# Editing an antibody Fv against Hirsutella EthD

The target was the ethyl tert-butyl ether degradation protein EthD from Hirsutella.

Target sequence: MPAIVMITYARSPDLQFNHSHYYSTHMPLCNQKWAKYGFQSWDVVEMTEDSPYALMCVMRWTSMEAYQKAMQEEGAEIMADIKNFTNVRPVALKGTVKEQWSAGK

Starting Fv, with heavy (HC) and light (LC) chains each numbered sequentially: VH: EVQLVESGGGLVQPGGSLRLSCATSGYTFTDYGVHWMRQAPGKGLEWVAGIVPSSGKKSHNQRFMDRFTISVDKSTSTAYMQMNSLRAEDTAVYYCARLTISFGVFPTFALDVWGQGTLVTVSS VL: DIQMTQSPSSLSASVGDRVTITCRASQDVMDFLNWYQQKPGKAPKLLIYYADKLQSGVPSRFSGSGSGTDYTLTISSLQPEDFATYYCQQSYDYPYTFGQGTKVEIK

This is the structural model for those sequences.
Amino acid sequence: MPAIVMITYARSPDLQFNHSHYYSTHMPLCNQKWAKYGFQSWDVVEMTEDSPYALMCVMRWTSMEAYQKAMQEEGAEIMADIKNFTNVRPVALKGTVKEQWSAGK
Amino acid sequence: EVQLVESGGGLVQPGGSLRLSCATSGYTFTDYGVHWMRQAPGKGLEWVAGIVPSSGKKSHNQRFMDRFTISVDKSTSTAYMQMNSLRAEDTAVYYCARLTISFGVFPTFALDVWGQGTLVTVSS
Amino acid sequence: DIQMTQSPSSLSASVGDRVTITCRASQDVMDFLNWYQQKPGKAPKLLIYYADKLQSGVPSRFSGSGSGTDYTLTISSLQPEDFATYYCQQSYDYPYTFGQGTKVEIK
Repeated sequence: MPAIVMITYARSPDLQFNHSHYYSTHMPLCNQKWAKYGFQSWDVVEMTEDSPYALMCVMRWTSMEAYQKAMQEEGAEIMADIKNFTNVRPVALKGTVKEQWSAGK
Repeated sequence: EVQLVESGGGLVQPGGSLRLSCATSGYTFTDYGVHWMRQAPGKGLEWVAGIVPSSGKKSHNQRFMDRFTISVDKSTSTAYMQMNSLRAEDTAVYYCARLTISFGVFPTFALDVWGQGTLVTVSS
Repeated sequence: DIQMTQSPSSLSASVGDRVTITCRASQDVMDFLNWYQQKPGKAPKLLIYYADKLQSGVPSRFSGSGSGTDYTLTISSLQPEDFATYYCQQSYDYPYTFGQGTKVEIK
């Protein structure tokens, strides 16, 4: 079953977030490290002002097991890079896709 | 039950070599990292090296340079540490442990199951 | 390398006492901080992970707290089986590093 993992960064007065590092270094590192583990796609979403989150990364995986394997095998280096773009401890929201519909199939 | 059992310790002369083994059972070997720690007599714990069994990806403490080499045999669910050019200061109990990841609020790593340890004594 | 400094190095306490052990990291480890218990002649045992999460099977008298660079292990009511050496360990960045240990002895 496909899985979605959303990495969230909460709004706060103290939030520091280096967007340039995130887009040009952190996310490409994820691509490089996770390409062979069923990592299918990601979207980085700048959230609207009424959201409790400032930014969210929506990741798509072939399965929850694929995500877990990728984290086990390559996650340590990626997590060590967090200090380079934010002072916020991220929260991972995750689940399996139960139903799907797409226009233009 | 998850078990890790170290073996291969013993008495060796300075400049000698030993190969430590970490036999694992009760879990899927390729789903977890295997890490080596050591503890000199009367001293604290020190991380030595780790390996991801499925990919063979290694990490090591630069303090030991190239003297210690970690490997796995997936067919026997066993990790190894080859120790070369041994010195008196390498005398310690060597532990292997499983590195687990917990998927709560955010992924985190911990050494959740340890072996009993194997003693390496480097002495003339 | 991230240095981990524990205090005290040792303490003496009686059964029933509240015991507090501190661990300071040389930089922010973002709660990637674990605590282990080691009895003489035995392997370490994981107690706490992610700063404050209790490992399965560990008694609830153990708790972890702290953030950033400063972390604490608390034993709310010391039991006879708790006389041991305790280590903190950061899992934020390689090399993983341990504190020097805190030995808890019978007063």

All structures and binding outcomes here were predicted from modelled interfaces, not measured.

## Design 1: HC V105P

HC V105P ranked far below the starting baseline. In CDR-H3, Val105 had packed against target Val91 and shared a backbone hydrogen bond with target Ala92. Proline restricts the backbone and may have suited this version of the loop poorly, but no reliable pose emerged to show how.

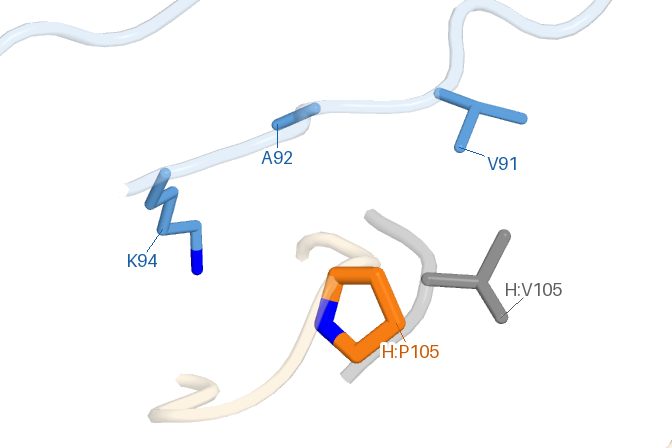
HC V105P, with the old side chain gray, the new one orange, and target Val91, Ala92 and Lys94 blue. These views use one predicted model apiece and draw its polar contacts as dashes; the text counts only contacts that most of the models share.

## Design 2: HC G104V

HC G104V was a predicted gain and became the baseline. The backbone of Gly104 in CDR-H3 had hydrogen-bonded to target Lys94, whereas valine made no persistent target contact. The contacts therefore did not explain the gain, although valine may have usefully limited the loop's flexibility.

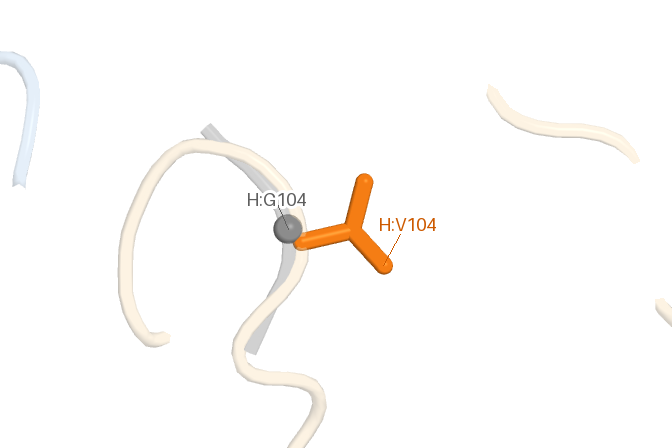
HC G104V, with no target residue near enough to draw.

## Design 3: HC V52K/F106Y

HC V52K/F106Y ranked level with the baseline and was not kept. In CDR-H2, Lys52 preserved valine's packing against target Glu73 and added a hydrogen bond to the target Gln72 backbone. In CDR-H3, Phe106 had filled a hydrophobic patch of target Ile7, Met79, Ile82, Pro90, Val91 and Ala92; the more polar tyrosine retained only Ile7, Ile82 and Pro90. The two effects may have cancelled.

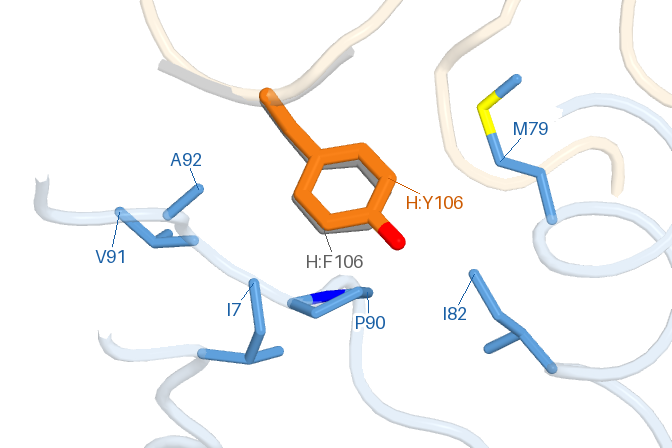
HC F106Y with target Ile7, Met79, Ile82, Pro90, Val91 and Ala92.

## Design 4: HC Y32L/F106Y

HC Y32L/F106Y underperformed severely in silico and could not be placed reliably. Tyr32 in CDR-H1 had only grazed target Gln72. Since F106Y had been tolerated alongside V52K, either HC Tyr32 mattered in another way, perhaps by supporting the loops, or HC Lys52 had masked a cost.

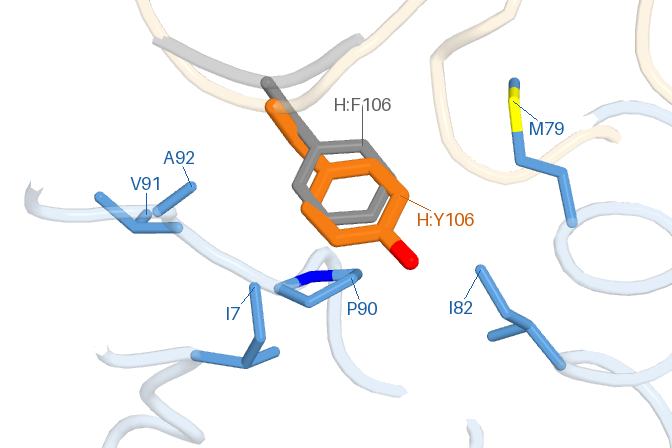
HC F106Y beside target residues including Ile7, Ile82 and Pro90.

## Design 5: HC F106S

HC F106S was predicted to weaken binding greatly, and its pose was uncertain. Small, polar serine presumably could not replace the phenyl ring against the target's hydrophobic patch. As a lone edit, it tied the loss directly to HC position 106.

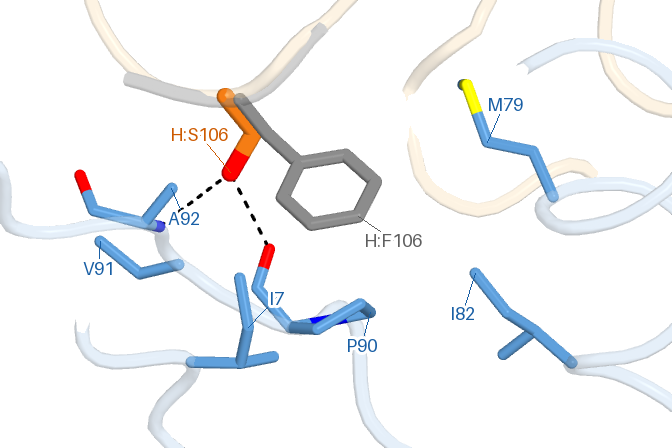
HC F106S with nearby target residues, including Met79, Ile82 and Val91.

## Design 6: HC F106G

HC F106G produced a large predicted loss, with no dependable model of the complex. Glycine removed the whole side chain that had reached target Ile7, Ile82 and their neighbours. Together with serine, it suggested that this site needed nonpolar bulk.

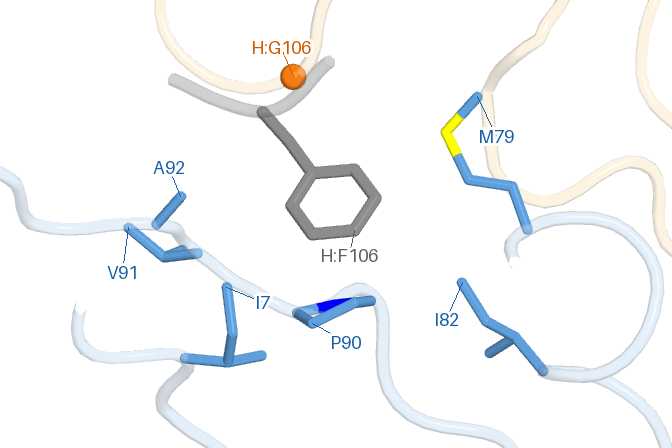
HC F106G laid onto the earlier design's pose, near target Ile7, Met79 and Ile82.

## Design 7: HC S54Y/F103E

HC S54Y/F103E ranked lower than the baseline. In CDR-H2, Tyr54 exchanged serine's hydrogen bond to target Glu73 for packing against target Tyr37, Lys69 and Glu73, while HC Ser55 took up hydrogen bonding to Glu73.

In CDR-H3, Glu103 added a salt bridge to target Lys94 and a hydrogen bond to target Tyr67, but lost phenylalanine's packing against target Gln68 and Met71. LC Met30 also lost contact with target Ile82. The new polar contacts may not have repaid the lost packing, though neither edit was tested alone.

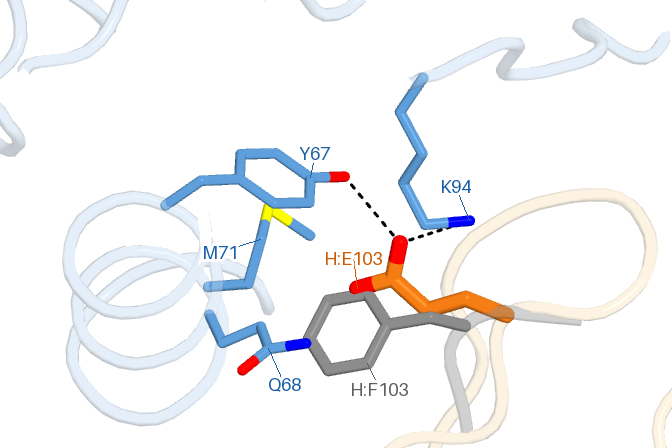
HC F103E with target Tyr67, Gln68, Met71 and Lys94.

## Design 8: HC F103I/LC Y50K

HC F103I/LC Y50K was expected to hurt substantially and yielded no trustworthy pose. HC Phe103 had rested against target Tyr67, Gln68 and Met71, while LC Tyr50, in CDR-L2, had packed against and hydrogen-bonded to target Arg89. Losing either ring, or placing a positive lysine beside arginine, could have been responsible.

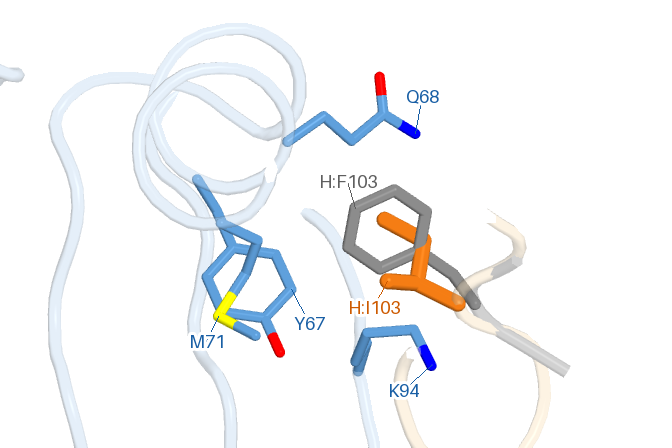
HC F103I beside target Tyr67, Gln68, Met71 and Lys94.

## Design 9: HC V105M/P107W

HC V105M/P107W fell far below the baseline in the ranking. These compact CDR-H3 residues had contacted target Val91 and Met71, respectively. Larger replacements may have crowded the interface or reshaped the loop around HC Phe106, but the model was too uncertain to tell.

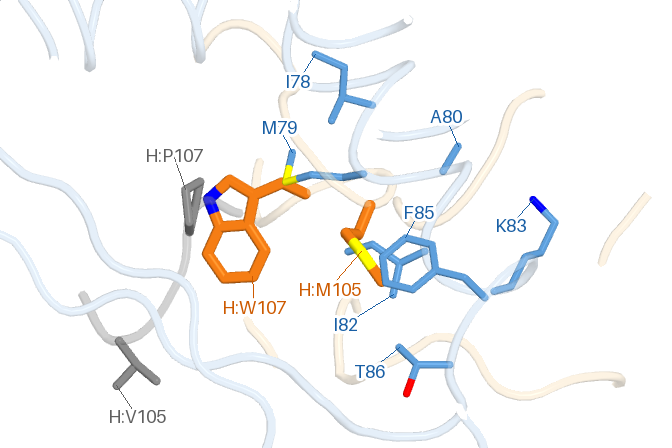
HC V105M/P107W laid onto the earlier design's pose, near target Met79, Ile82, Lys83 and Phe85.

## Design 10: HC F106G/LC D93V

A large predicted loss followed HC F106G/LC D93V, with no reliable placement. Asp93 in CDR-L3 had packed against target Ala80 and formed a salt bridge with target Lys83, which valine cannot make. F106G alone had already ranked far lower, so the LC edit's contribution remained unknown.

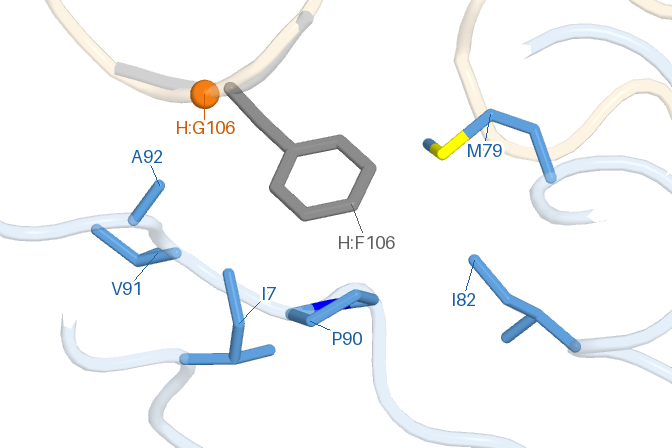
HC F106G among target Ile7, Met79, Ile82, Pro90, Val91 and Ala92.

## Design 11: HC P107Y/LC Y50D

HC P107Y/LC Y50D ranked far lower, leaving the pose unresolved. The edits replaced the proline against target Met71 and the tyrosine against target Arg89. Aspartate could in principle pair with arginine, but any such benefit was apparently outweighed, perhaps by lost aromatic packing or an altered CDR-H3 shape.

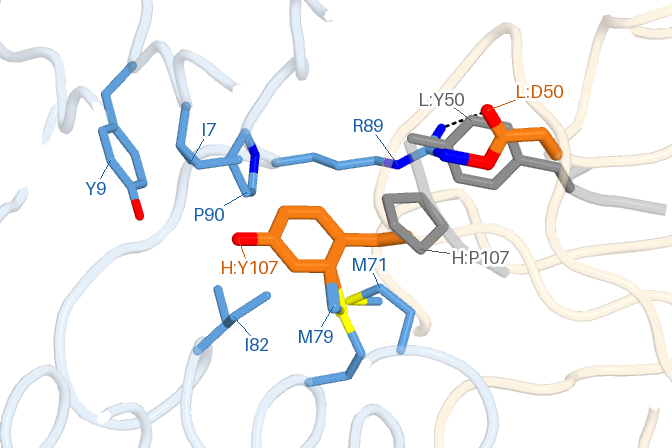
HC P107Y/LC Y50D with target residues including Met71, Met79 and Arg89.

## Design 12: HC F106L/LC Y50V

HC F106L/LC Y50V was predicted to weaken binding sharply, and no credible complex emerged. Both replacements were hydrophobic but smaller than the rings that had met the target's nonpolar patch and Arg89. Hydrophobicity alone thus seemed insufficient at one or both positions.

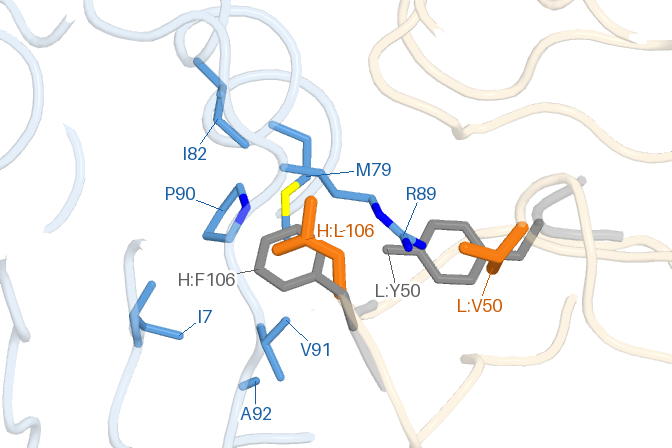
HC F106L/LC Y50V near target Ile7, Ile82, Arg89 and Pro90.

## Design 13: HC V52I/LC D31G

HC V52I/LC D31G outperformed the baseline in silico, and both edits were carried forward. HC Ile52 kept valine's packing against target Glu73. In CDR-L1, Gly31 gave up aspartate's packing and salt bridge with target Arg89, leaving only a glancing contact.

Elsewhere, HC Ser55 gained a hydrogen bond to target Glu73, HC Pro107 reached target Met79, and LC Met30 reached target Lys83. LC Tyr50 lost its hydrogen bond to Arg89, and LC Asp93 its salt bridge to Lys83. The interface may have settled into better packing at the expense of charge pairs, but neither edit could be credited separately.

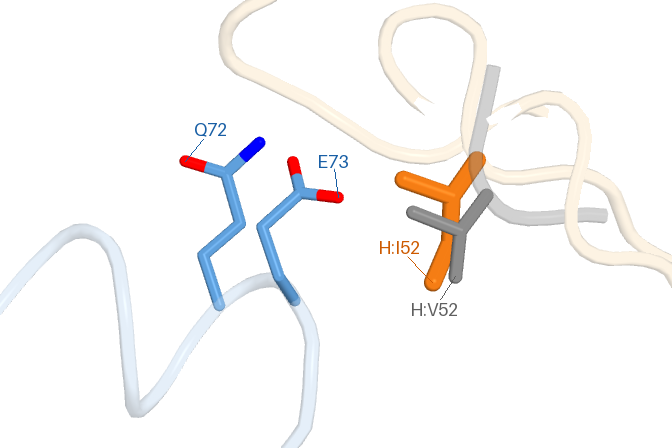
HC V52I with target Gln72 and Glu73.

## Design 14: HC F103Y/V105P

HC F103Y/V105P was predicted to strengthen binding and became the baseline. HC Tyr103 preserved the ring's packing against target Tyr67, Gln68 and Met71 and added a hydrogen bond to the Gln68 backbone. At target Lys94, packing replaced a backbone hydrogen bond. HC Pro105 lost valine's contact with target Val91 but kept the backbone bond to Ala92.

V105P alone had been a large predicted loss in design 1. Its tolerance here presumably depended on HC Tyr103 or on edits adopted since, such as the adjacent HC Val104.

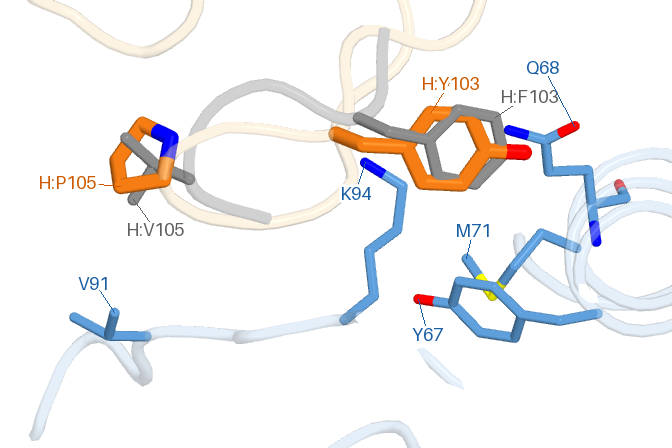
HC F103Y/V105P with target Tyr67, Gln68, Met71, Val91 and Lys94.

## Design 15: HC P105L/LC G31L

HC P105L/LC G31L underperformed heavily in silico and had no dependable pose. HC Pro105 had bonded to the target Ala92 backbone, and LC Gly31 had just brushed target Arg89. Leucine may have been too bulky at either site or shifted the backbone's preferred shape.

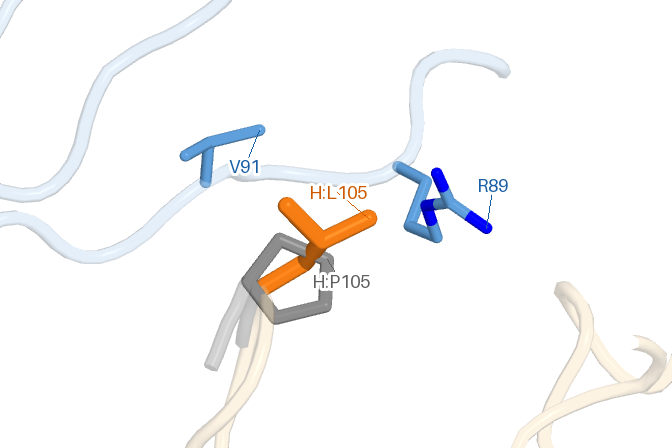
HC P105L beside target Arg89 and Val91.

## Design 16: HC G33S

HC G33S left the ranking essentially unchanged and was not adopted. Both residues at this CDR-H1 position only skimmed target Gln72, which may explain the tolerance. Farther away, LC Met30 shifted from target Asn87 to Arg89, LC Phe32 lost target Ile82, and LC Tyr50 lost a backbone hydrogen bond to Arg89.

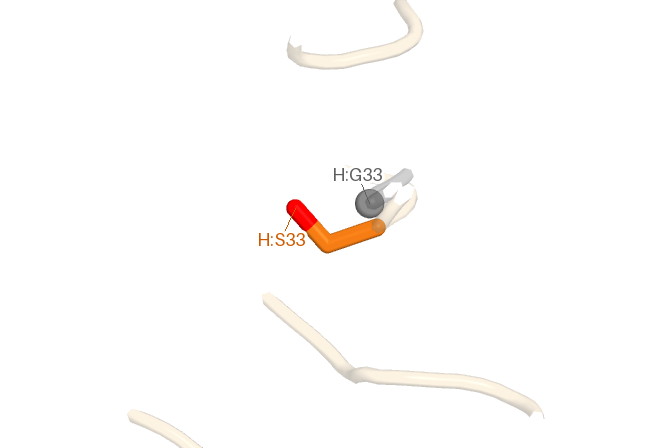
HC G33S, with no target residue close enough to be shown.

## Design 17: HC T30S/F106Y

HC T30S/F106Y ranked much lower, without a reliable pose. Thr30 in CDR-H1 had hydrogen-bonded to target Gln72 through its backbone, which serine could also do. A hydroxyl in the target's hydrophobic patch was a plausible cost, but the edits were not separated, and design 3 had tolerated HC Tyr106 in another setting.

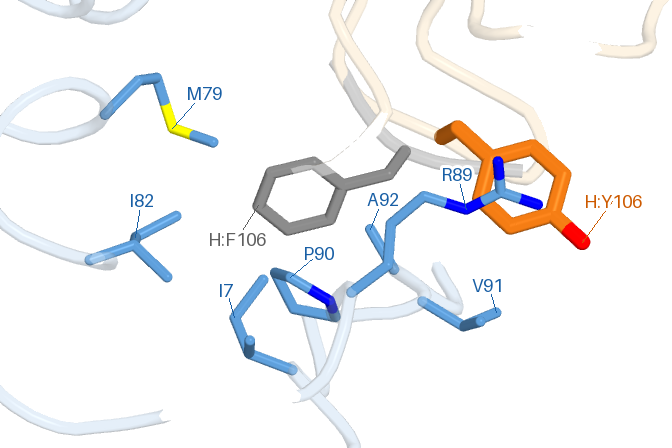
HC F106Y near target Ile7, Met79, Ile82, Arg89 and Pro90.

## Final design and target preferences

Design 14 was the best overall and ranked far above the start, carrying HC V52I/F103Y/G104V/V105P and LC D31G.

Final sequence: VH: EVQLVESGGGLVQPGGSLRLSCATSGYTFTDYGVHWMRQAPGKGLEWVAGIIPSSGKKSHNQRFMDRFTISVDKSTSTAYMQMNSLRAEDTAVYYCARLTISYVPFPTFALDVWGQGTLVTVSS VL: DIQMTQSPSSLSASVGDRVTITCRASQDVMGFLNWYQQKPGKAPKLLIYYADKLQSGVPSRFSGSGSGTDYTLTISSLQPEDFATYYCQQSYDYPYTFGQGTKVEIK

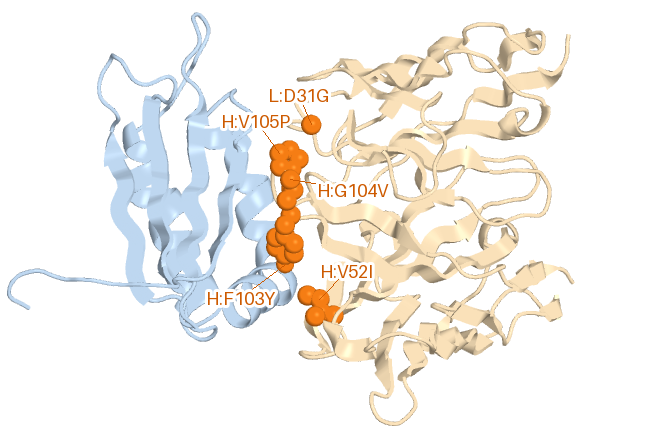
The final complex, with the target pale blue, the binder pale orange, and side chains differing from the start as orange spheres.

The predictions favored an interface built around CDR-H3: phenylalanine at HC 106 in the target's hydrophobic patch, an aromatic ring at HC 103 against target Tyr67, Gln68 and Met71, and proline at HC 107 against target Met71 and Met79. Valine was preferred to glycine at HC 104, the only gain isolated to one edit. HC 105 accommodated valine or, depending on context, proline, each bonding to the target Ala92 backbone.

Around this core, the favored design met target Glu73 with a branched hydrophobic residue at HC 52 and hydrogen-bonding serines at HC 54 and 55. It kept LC aromatics, with Tyr50 against target Arg89, Phe32 against target Met79 and Ile82, and Tyr92 against target Ala80 and Lys83, although the latter two rings were never varied.

The predictions argued most clearly against shrinking HC Phe106, and tyrosine there was risky. With evidence only from paired edits, they also disfavored bulky residues at HC 105 or 107 and removing the rings at HC 103 or LC 50. Overall, they favored preserving packing over adding or keeping salt bridges.